Designing an Antibody Against an Anti-Sigma Factor Antagonist

The target is an anti-sigma factor antagonist from the Bacteroidota/Chlorobiota group.

Target sequence: MQFSEERTGKFYVLNVSGRLDASTSSSFEEKLTSIIDSGEKNILINFKELDYISSMGLRVLLQAAKKVKVSQGSISLCEMKDNILEVFDIAGFTQVFQIYKTYNDAVA

Starting antibody, heavy then light variable domain, each numbered sequentially from its own first residue: VH: QVQLVQSGAEVKKPGASVKVSCKASGYTFDDYAMHWVRQAPGQGLEWMGEILLVFGNTNYNEKFKSRVTMTRDTSTSTVYMELSSLRSEDTAVYYCARYDSDNRDILWGQGTTVTVSS VL: DIQMTQSPSSLSASVGDRVTITCRASQGSDSTVAWYQQKPGKAPKLLIYSTSSRPTGVPSRFSGSGSGTDFTFTISSLQPEDIATYYCQQYRRLKKTFGQGTKLEIK

Computed backbone of the complex, before any changes:
């Protein structure tokens, strides 16, 4: 699991690649918690290179969304492959996150 | 293993409200949506809406949005569907349903029959 | 709102026949569908999700295909226990809509 970070417009952008499963969820949680604790309130997660997300990975996202909402922030998502988006549809999480089809839609 | 158990059958008069409960056990998956689906006698399935158990967010079918309210009690892993201003065409079996990620399947409650008659 | 038009509304076939049911979404080029089997007095059972995938334990005679707005459900060799009503459902994002159903009977 690889991360890269950048700032674009109002967003602190986290780019994620690989698989988000039980073995990688703790490093993802650490990264998100660090960003939120540093005071970032408008977080955009770019899933363009994410190939898989498990129920544990979804749990990390939900916990982060709760945490950032306490400080009046939000987590947005973009660039999800169809197989990733389907997990969010099935789980009912498309109403929890602002989801942009493309990175450019999010940052425009 | 998650099981969904619904409240018992209801008989109501037109204009009344009904509140159906759906209790989940085996709460091992975070905030998966609980869906409500109804089926009138001899008719097809009709999706009414969904609620996230932990977050409480709701998403209603526009047909029902003015009359339906979905709530939850996180301490008992129970969701509720209340339908107000009942009419005879609201006579149906009401199901709760949710995603089961372990089996890539949909888990359904046993159904609750609501009869609306004058 | 997305409408799901399912066809035919009923059909009658013999054991061993290939059965085909179609479902059309009124819009949505990124639609994905599920197919359910429902026997009288019972809750629906999921047979196909994600347009073409089978849950564990669903017999291989059940299959799904399609893209865009047009979707097909097939029973390759009809068995006596397949008497039921079949429903398609679109569930992408916030729009979750069932088709009207297809009642399948054995001749």
């Amino acid at each position: 699991m690889q991360f890269s970070e950048e700032r674009t417009g109002k967003f602190y952008v986290l780019n994620v690649s690989g698989r988000l499963d039980a073995s990688t969820s703790s490093s993802f949680e650490e990264k998100l918690t660090s960003i939120i604790d540093s005071g970032e309130k408008n977080i955009l997660i770019n899933f363009k290179e994410l190939d898989y997300i498990s129920s544990m990975g979804l749990r990390v996202l939900l916990q982060a969304a709760k945490k950032v909402k306490v400080s009046q922030g939000s987590i947005s998502l973009c660039e999800m492959k169809d197989n990733i988006l389907e997990v969010f549809d099935i789980a009912g999480f498309t109403q929890v996150f602002q989801i942009y089809k493309t990175y450019n839609d999010a940052v425009a | 293993q998650v099981q969904l158990v619904q409240s018992g059958a209801e008989v109501k008069k037109p204009g009344a409200s009904v509140k159906v409960s759906c209790k989940a056990s085996g709460y091992t998956f975070d905030d998966y949506a609980m869906h409500w689906v109804r089926q009138a006698p001899g008719q097809g399935l009709e999706w009414m809406g969904e609620i996230l158990l932990v977050f409480g967010n709701t998403n209603y079918n526009e047909k029902f949005k003015s009359r339906v309210t979905m709530t939850r009690d996180t301490s008992t892993s129970t969701v509720y569907m209340e339908l107000s201003s009942l009419r005879s065409e609201d006579t149906a079996v009401y199901y709760c349903a949710r995603y089961d990620s372990d089996n890539r399947d949909i888990l359904w409650g046993q159904g609750t029959t609501v009869t609306v008659s004058s | 709102d997305i409408q799901m038009t399912q066809s035919p509304s009923s059909l009658s076939a013999s054991v061993g026949d290939r059965v085909t049911i179609t479902c059309r979404a009124s819009q949505g080029s990124d639609s994905t569908v599920a197919w359910y089997q429902q026997k009288p007095g019972k809750a629906p059972k999921l047979l196909i999700y994600s347009t073409s995938s089978r849950p564990t334990g669903v017999p291989s005679r059940f299959s799904g295909s399609g893209s865009g707005t047009d979707f097909t459900f097939t029973i390759s060799s009809l068995q006596p226990e397949d008497i039921a009503t079949y429903y398609c459902q679109q569930y992408r994002r916030l729009k979750k809509t069932f088709g009207q159903g297809t009642k399948l009977e054995i001749k």

Everything said here about structure or binding was computed by a prediction model, and none of it was measured in a laboratory.

The first round combined two heavy-chain mutations, Asp30Glu in CDR-H1 and Asn59Tyr at the end of CDR-H2. What they produced together, where the target is concerned, was weaker predicted binding. In the starting design both residues sat at the edge of the interface, Asp30 near target Arg59 and Asn59 near target Gln95. The model could not place the altered complex with confidence, so the new contacts cannot be read and the loss stays unexplained. The starting design remained the best design so far.

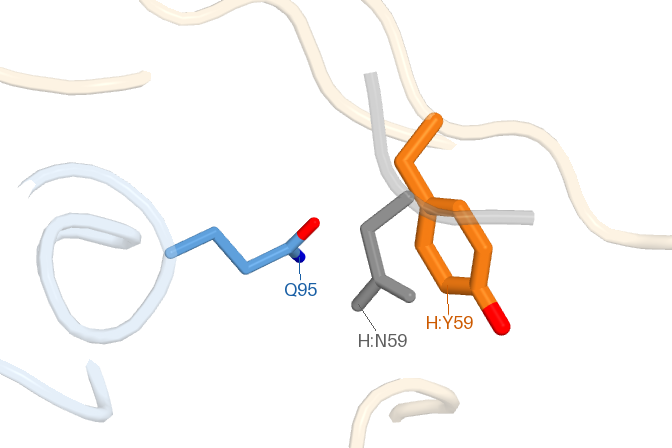
Heavy Asn59Tyr near target Gln95, with the old side chain in gray, the new one in orange and the target in blue. Throughout, dashed lines are the polar contacts of just the one model drawn; some don't hold up in repeat predictions, and the text doesn't count them.

The second round paired heavy Ser101Val, in CDR-H3, with light Thr32Arg, in CDR-L1. Regarding the target, this variant was predicted to be a far better binder than the best design so far. Neither original residue had a steady contact. Val101 now packed against target Ser55, Leu58 and Val87, while Arg32 formed salt bridges with target Asp82 and Asp89. Heavy Asp31 also gained a salt bridge with target Arg59. A greasy side chain meeting greasy neighbors and a positive one meeting acids probably both helped, though their shares cannot be separated. Both mutations were carried forward.

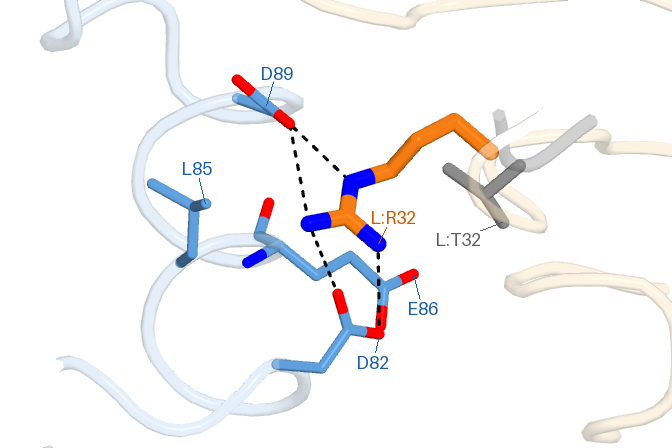
Light Thr32Arg beside target Asp82, Leu85, Glu86 and Asp89.

The third round tried heavy Val54Leu, in CDR-H2, with light Lys95Arg, in CDR-L3. The pair likely made the binder, relative to the best design so far, neither tighter nor looser. Val54 had packed against target Lys66; the longer Leu54 also touched target Leu62 and Gln63. Position 95 of the light chain had no steady contact before or after. Heavy Asn57 lost a hydrogen bond to target Gln95, which may have offset the added packing. The mutations were not kept.

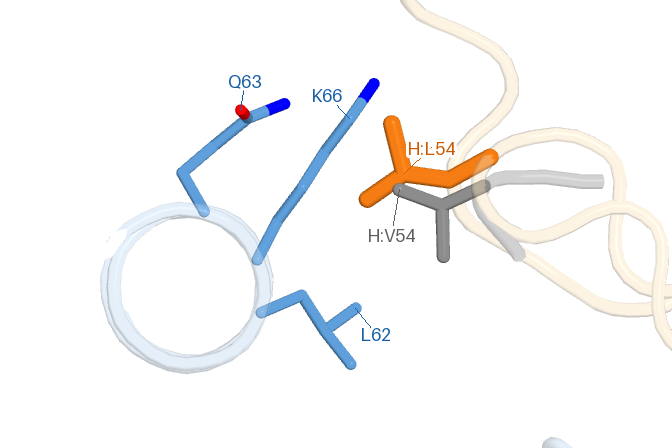
Heavy Val54Leu over target Leu62, Gln63 and Lys66.

The fourth round joined heavy Leu52Ala, in CDR-H2, with heavy Tyr99Arg, in CDR-H3. What they produced, where the target is concerned, was tighter predicted binding. Leu52 had packed on target Phe93 and Val96, whereas Ala52 rested on target Gln95. Tyr99 had covered target Ile90 and Ala91, and Arg99 kept only Ile90. These direct changes look like losses, but elsewhere heavy Asp30 gained a salt bridge with target Lys66, and the backbone of heavy Ala33 regained its hydrogen bonding with that of target Ala91. The smaller residue at 52 may have let the loops settle closer. Both mutations joined the best design so far.

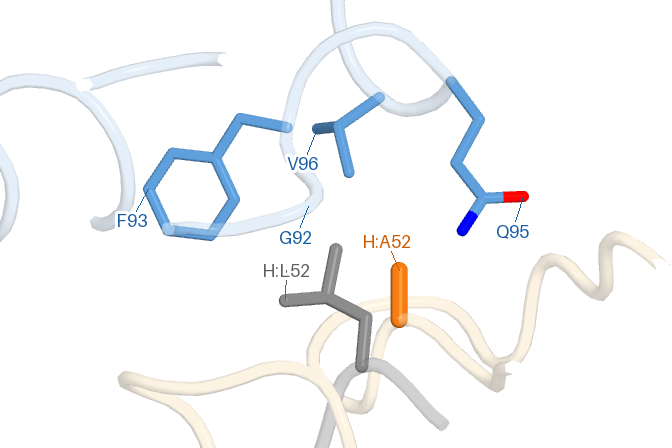
Heavy Leu52Ala near target Gly92, Phe93, Gln95 and Val96.

The fifth round tested heavy Phe55Ser, in CDR-H2, and light Ser50Thr, in CDR-L2. Regarding the target, the variant was predicted to be a worse binder than the best design so far. Phe55 had packed on target Ala65, Lys66, Lys69 and Val96; Ser55 hardly reached Val96. Thr50 kept the hydrogen bond that Ser50 had made to target Glu86. The lost bulk at heavy 55 is therefore the likelier cause, although the round does not isolate it. Neither mutation was kept.

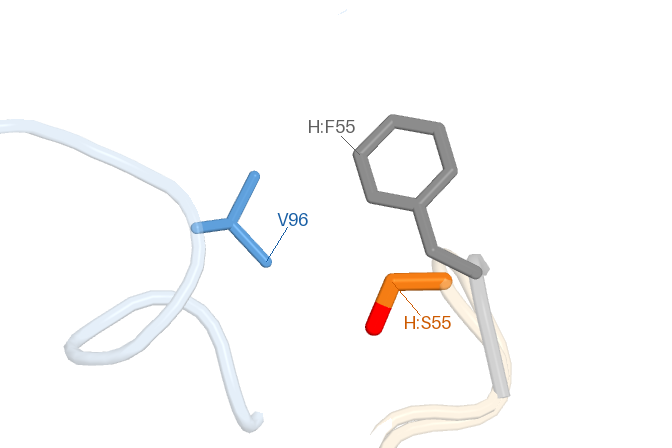
Heavy Phe55Ser beside target Val96, with the old binder laid onto the new pose.

The sixth round made heavy Asp100Ala, in CDR-H3, and light Arg32Pro, in CDR-L1. Together they likely made the binder looser than the best design so far. Heavy residue 100 lay only near target Ile90 in both versions. Pro32, by contrast, gave up the salt bridges of Arg32 with target Asp82 and Asp89 and was left just within reach of Glu86. An uncharged proline cannot replace a positive charge facing acids, which plausibly accounts for much of the loss. The best design so far was unchanged.

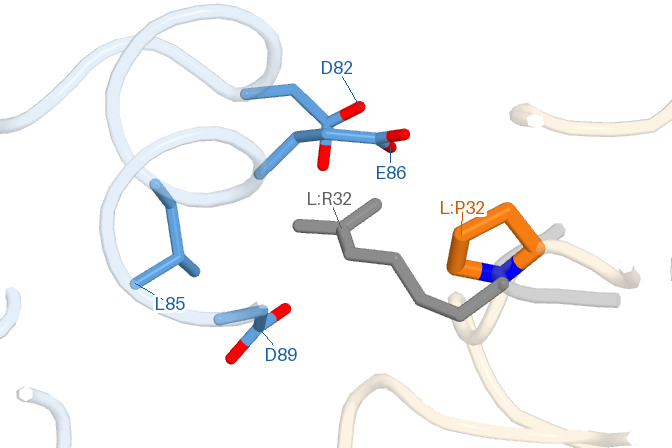
Light Arg32Pro facing target Asp82, Leu85, Glu86 and Asp89.

The seventh round paired heavy Thr28Glu, in CDR-H1, with heavy Asp102Asn, in CDR-H3. What they produced, where the target is concerned, was weaker predicted binding. Glu28 moved into packing contact with target Arg59, which Thr28 had only approached. Asn102 kept the hydrogen bonds of Asp102 to target Ser55 and to its backbone, but lost the packing there. Since the main bonds survived, the contacts explain the result only in part. Both mutations were dropped.

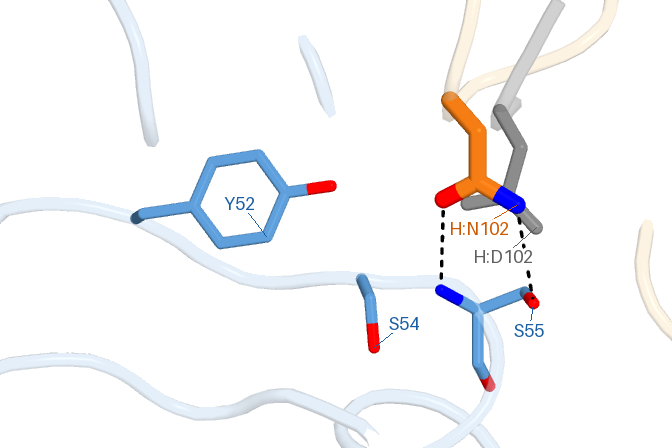
Heavy Asp102Asn near target Tyr52, Ser54 and Ser55.

The eighth round returned to the same heavy position with Asp102Ser, alongside light Ser50Val in CDR-L2. Regarding the target, this variant was predicted to be a far worse binder than the best design so far. Ser102 kept a hydrogen bond to target Ser55 but lost the one to its backbone, along with the packing. Val50 packed on target Glu86 where Ser50 had formed a hydrogen bond. Lost polar contacts on both chains fit the large drop, and the two cannot be told apart. The design stayed as it was.

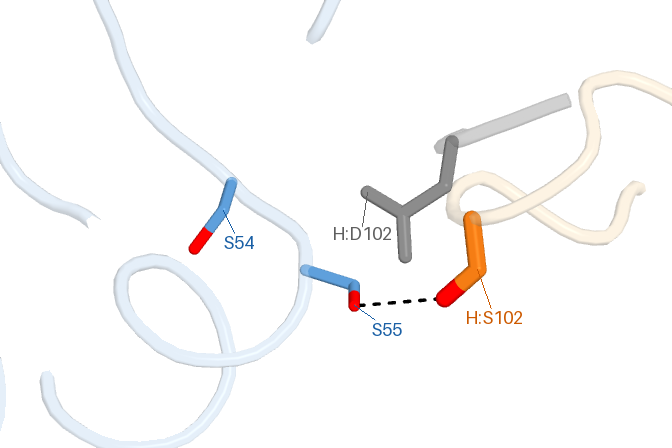
Heavy Asp102Ser beside target Ser54 and Ser55.

The ninth round changed two heavy residues, Asp31Phe in CDR-H1 and Phe55Leu in CDR-H2. The pair likely made the binder looser than the best design so far. Phe31 packed on target Ser55, Leu58, Arg59, Leu62 and Phe93, but the salt bridge of Asp31 with Arg59 was gone. Leu55 kept target Val96 and gained Leu62 and Phe93, while leaving Ala65, Lys66 and Lys69. The new greasy contacts apparently did not repay what was lost, including the salt bridge of heavy Asp30 with target Lys66. Neither mutation was kept.

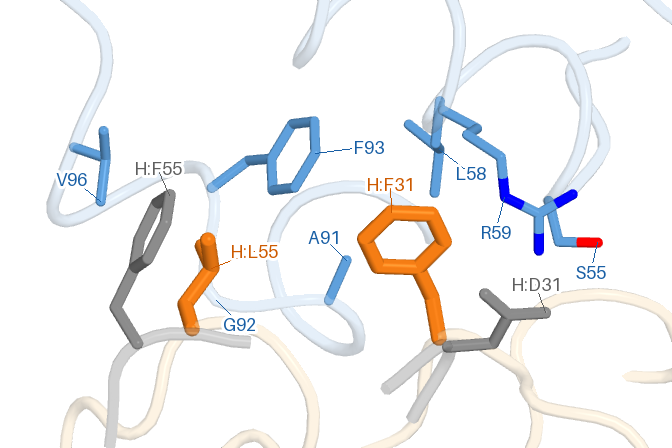
Heavy Asp31Phe and Phe55Leu around target Ser55, Leu58, Arg59, Ala91, Gly92, Phe93 and Val96, with the old binder laid onto the new pose.

The tenth round combined heavy Asn57Pro, in CDR-H2, with heavy Asp102Thr, in CDR-H3. What they produced, where the target is concerned, was far weaker predicted binding. Pro57 still packed on target Gln95, as Asn57 had. Thr102 lost every hydrogen bond to target Ser55 and merely stayed close to it. Losing those bonds is the likelier reason, though proline may also have strained its loop. The best design so far stood.

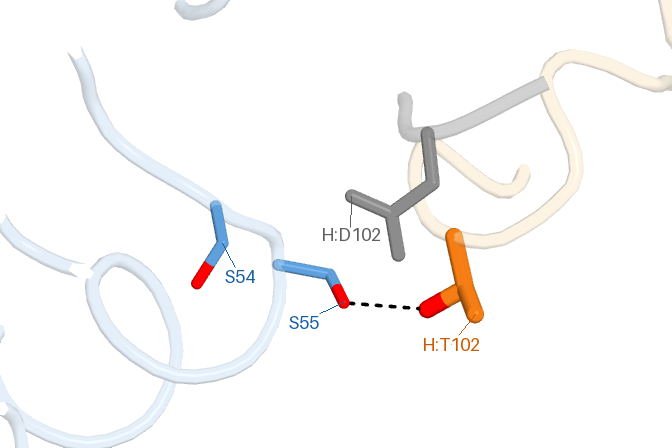
Heavy Asp102Thr near target Ser54 and Ser55.

The eleventh round tried heavy Asp30Thr, in CDR-H1, with heavy Val101Ala, in CDR-H3. Regarding the target, the variant was predicted to be a worse binder than the best design so far. Thr30 gave up the salt bridge with target Lys66. Ala101 was too short to keep the packing of Val101 on target Ser55, Leu58, Val87 and Ala91. A lost charge pair and a thinner greasy contact could each have contributed. Both mutations were set aside.

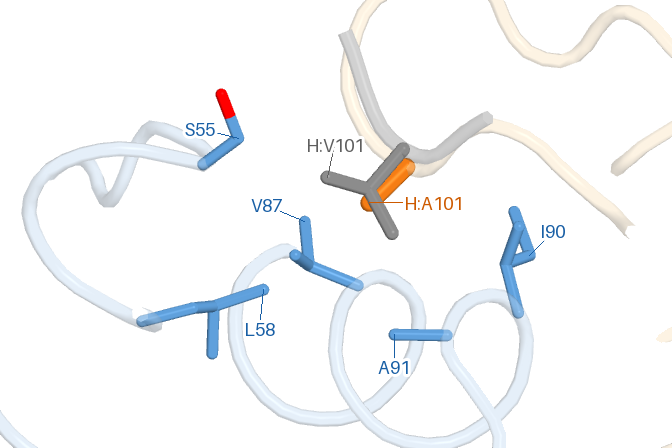
Heavy Val101Ala over target Ser55, Leu58, Val87, Ile90 and Ala91.

The twelfth round brought heavy Asp31Asn, in CDR-H1, and light Leu94Tyr, in CDR-L3. Together they likely made the binder looser than the best design so far. Asn31 lacks the negative charge of Asp31, and the salt bridge with target Arg59 disappeared. Tyr94 packed on target Gln95 just as Leu94 had. Heavy Ala52 and Asn57, however, both lost their packing on that same glutamine, so the cause may be shared. The design was not updated.

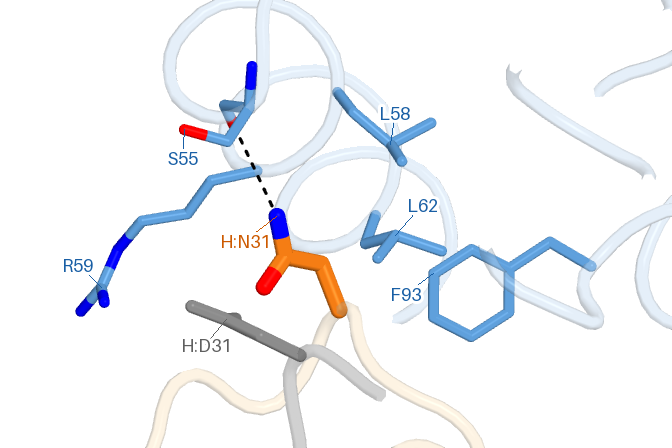
Heavy Asp31Asn near target Ser55, Leu58, Arg59, Leu62 and Phe93.

The thirteenth round put two large aromatics on the heavy chain, Asp31Trp in CDR-H1 and Val54Phe in CDR-H2. What they produced, where the target is concerned, was essentially unaltered predicted binding. Trp31 had no steady contact, and the salt bridges of both Asp31 and Asp30 vanished. Phe54 kept target Leu62 and Lys66 and exchanged Val96 for Gln63. The contacts do not show clearly what made up for the lost charge pairs. With no gain, neither mutation was carried forward.

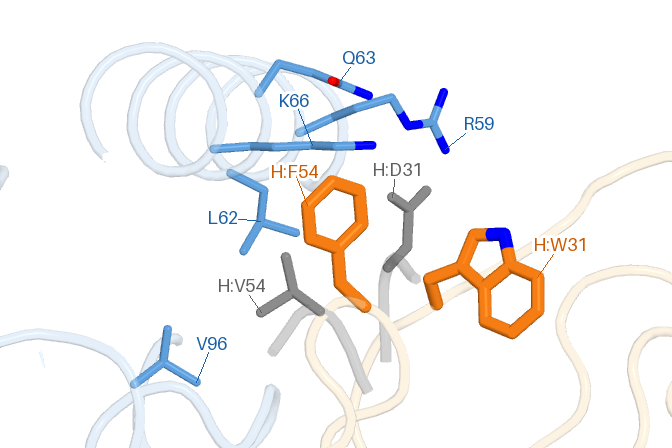
Heavy Val54Phe and Asp31Trp around target Arg59, Leu62, Gln63, Lys66 and Val96.

The fourteenth round repeated heavy Val101Ala, in CDR-H3, this time with light Arg93Gly, in CDR-L3. Regarding the target, the variant was predicted to be a worse binder than the best design so far. Ala101 again lost the firm packing of Val101. Gly93 lost the hydrogen bond that the backbone of Arg93 had made to target Asp89. Val101Ala had now come out worse with two different partners, which strengthens the case for bulk there without proving it. The best design so far was retained.

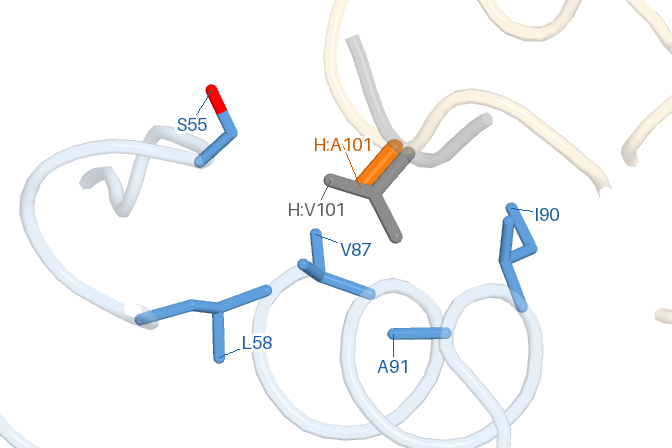
Heavy Val101Ala beside target Ser55, Leu58, Val87, Ile90 and Ala91, from the round with light Arg93Gly.

The fifteenth round paired heavy Ala52Tyr, in CDR-H2, with heavy Asp102Asn, in CDR-H3. The pair likely made the binder much looser than the best design so far. Tyr52 packed on target Gly92 as well as Gln95, and Asn102 again kept its hydrogen bonds to Ser55. Even so, heavy Asp30 lost its salt bridge with target Lys66, and heavy Val54 lost target Val96. A bulky residue at 52 may have pushed neighboring contacts away. Both mutations were rejected.

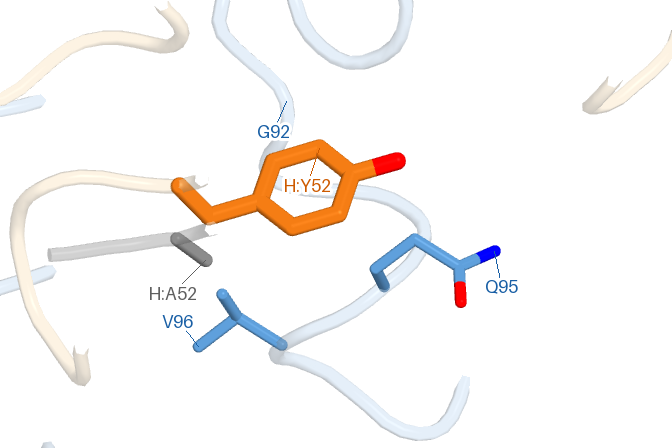
Heavy Ala52Tyr near target Gly92, Gln95 and Val96.

The sixteenth round set heavy Asn57Pro, in CDR-H2, beside heavy Asp102Glu, in CDR-H3. What they produced, where the target is concerned, was weaker predicted binding. Glu102 kept the hydrogen bonds to target Ser55 and also packed on Ser54, while Pro57 shifted from target Gln95 to Val96 and the salt bridge of heavy Asp30 was lost. The tenth round shared Pro57 but had Thr102, and it fared worse still. That difference suggests an acid at 102 suits the site better than threonine. The mutations were not kept.

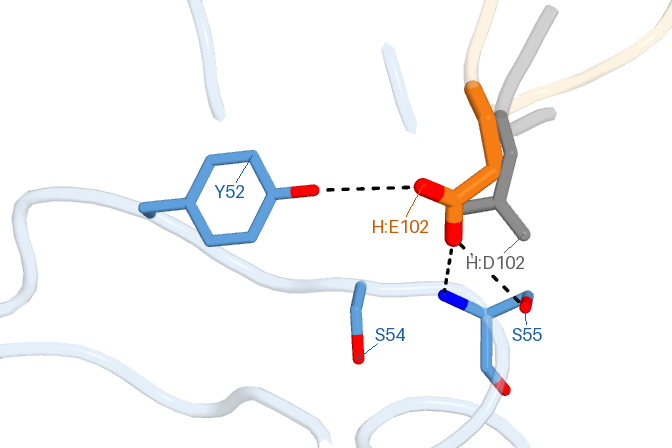
Heavy Asp102Glu near target Tyr52, Ser54 and Ser55.

The best design overall was the one reached in the fourth round, carrying heavy Ser101Val, Leu52Ala and Tyr99Arg and light Thr32Arg. It was predicted to bind far better than the starting antibody, with moderate confidence in its modelled interface.

Final antibody, heavy then light variable domain: VH: QVQLVQSGAEVKKPGASVKVSCKASGYTFDDYAMHWVRQAPGQGLEWMGEIALVFGNTNYNEKFKSRVTMTRDTSTSTVYMELSSLRSEDTAVYYCARRDVDNRDILWGQGTTVTVSS VL: DIQMTQSPSSLSASVGDRVTITCRASQGSDSRVAWYQQKPGKAPKLLIYSTSSRPTGVPSRFSGSGSGTDFTFTISSLQPEDIATYYCQQYRRLKKTFGQGTKLEIK

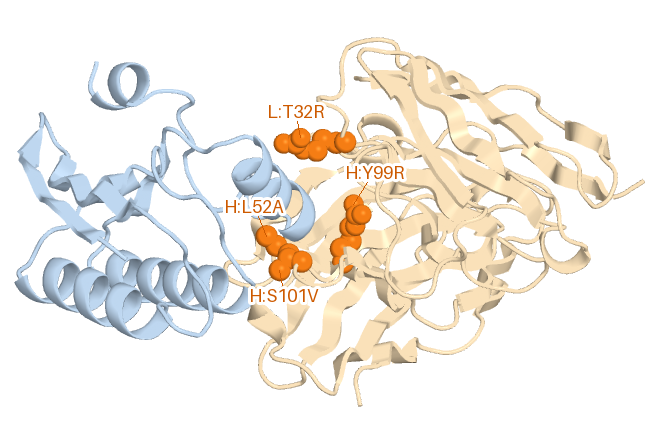
The whole final complex, with the target in pale blue, the binder in pale orange and the side chains that differ from the start as orange spheres.

The predictions favor a binder that matches each part of this target with a different kind of side chain. Near target Leu58 and Val87, they favor a greasy residue at heavy 101, where valine did better than alanine in both comparisons. At heavy 55 they favor a large aromatic: serine and leucine each came out worse, though always with a partner mutation. Heavy 54 appears tolerant, since valine, leucine and phenylalanine all gave similar results in their pairings. Heavy 52 seems to want a small residue, with alanine favored over leucine and tyrosine, again with other changes present.

Charge matters too. The acids Asp82 and Asp89 on the target favor arginine at light 32. Target Ser55 favors aspartate at heavy 102; asparagine, serine, threonine and glutamate all accompanied weaker predicted binding, even when hydrogen bonds remained. Heavy Asp30 and Asp31 can pair with target Lys66 and Arg59, but the tryptophan round shows that losing those bridges need not weaken the prediction. At light 50, serine's hydrogen bond to target Glu86 looks worth keeping, though no round tested it alone. What the predictions advise against is trimming heavy 55 or 101, crowding heavy 52, or removing the positive charge at light 32.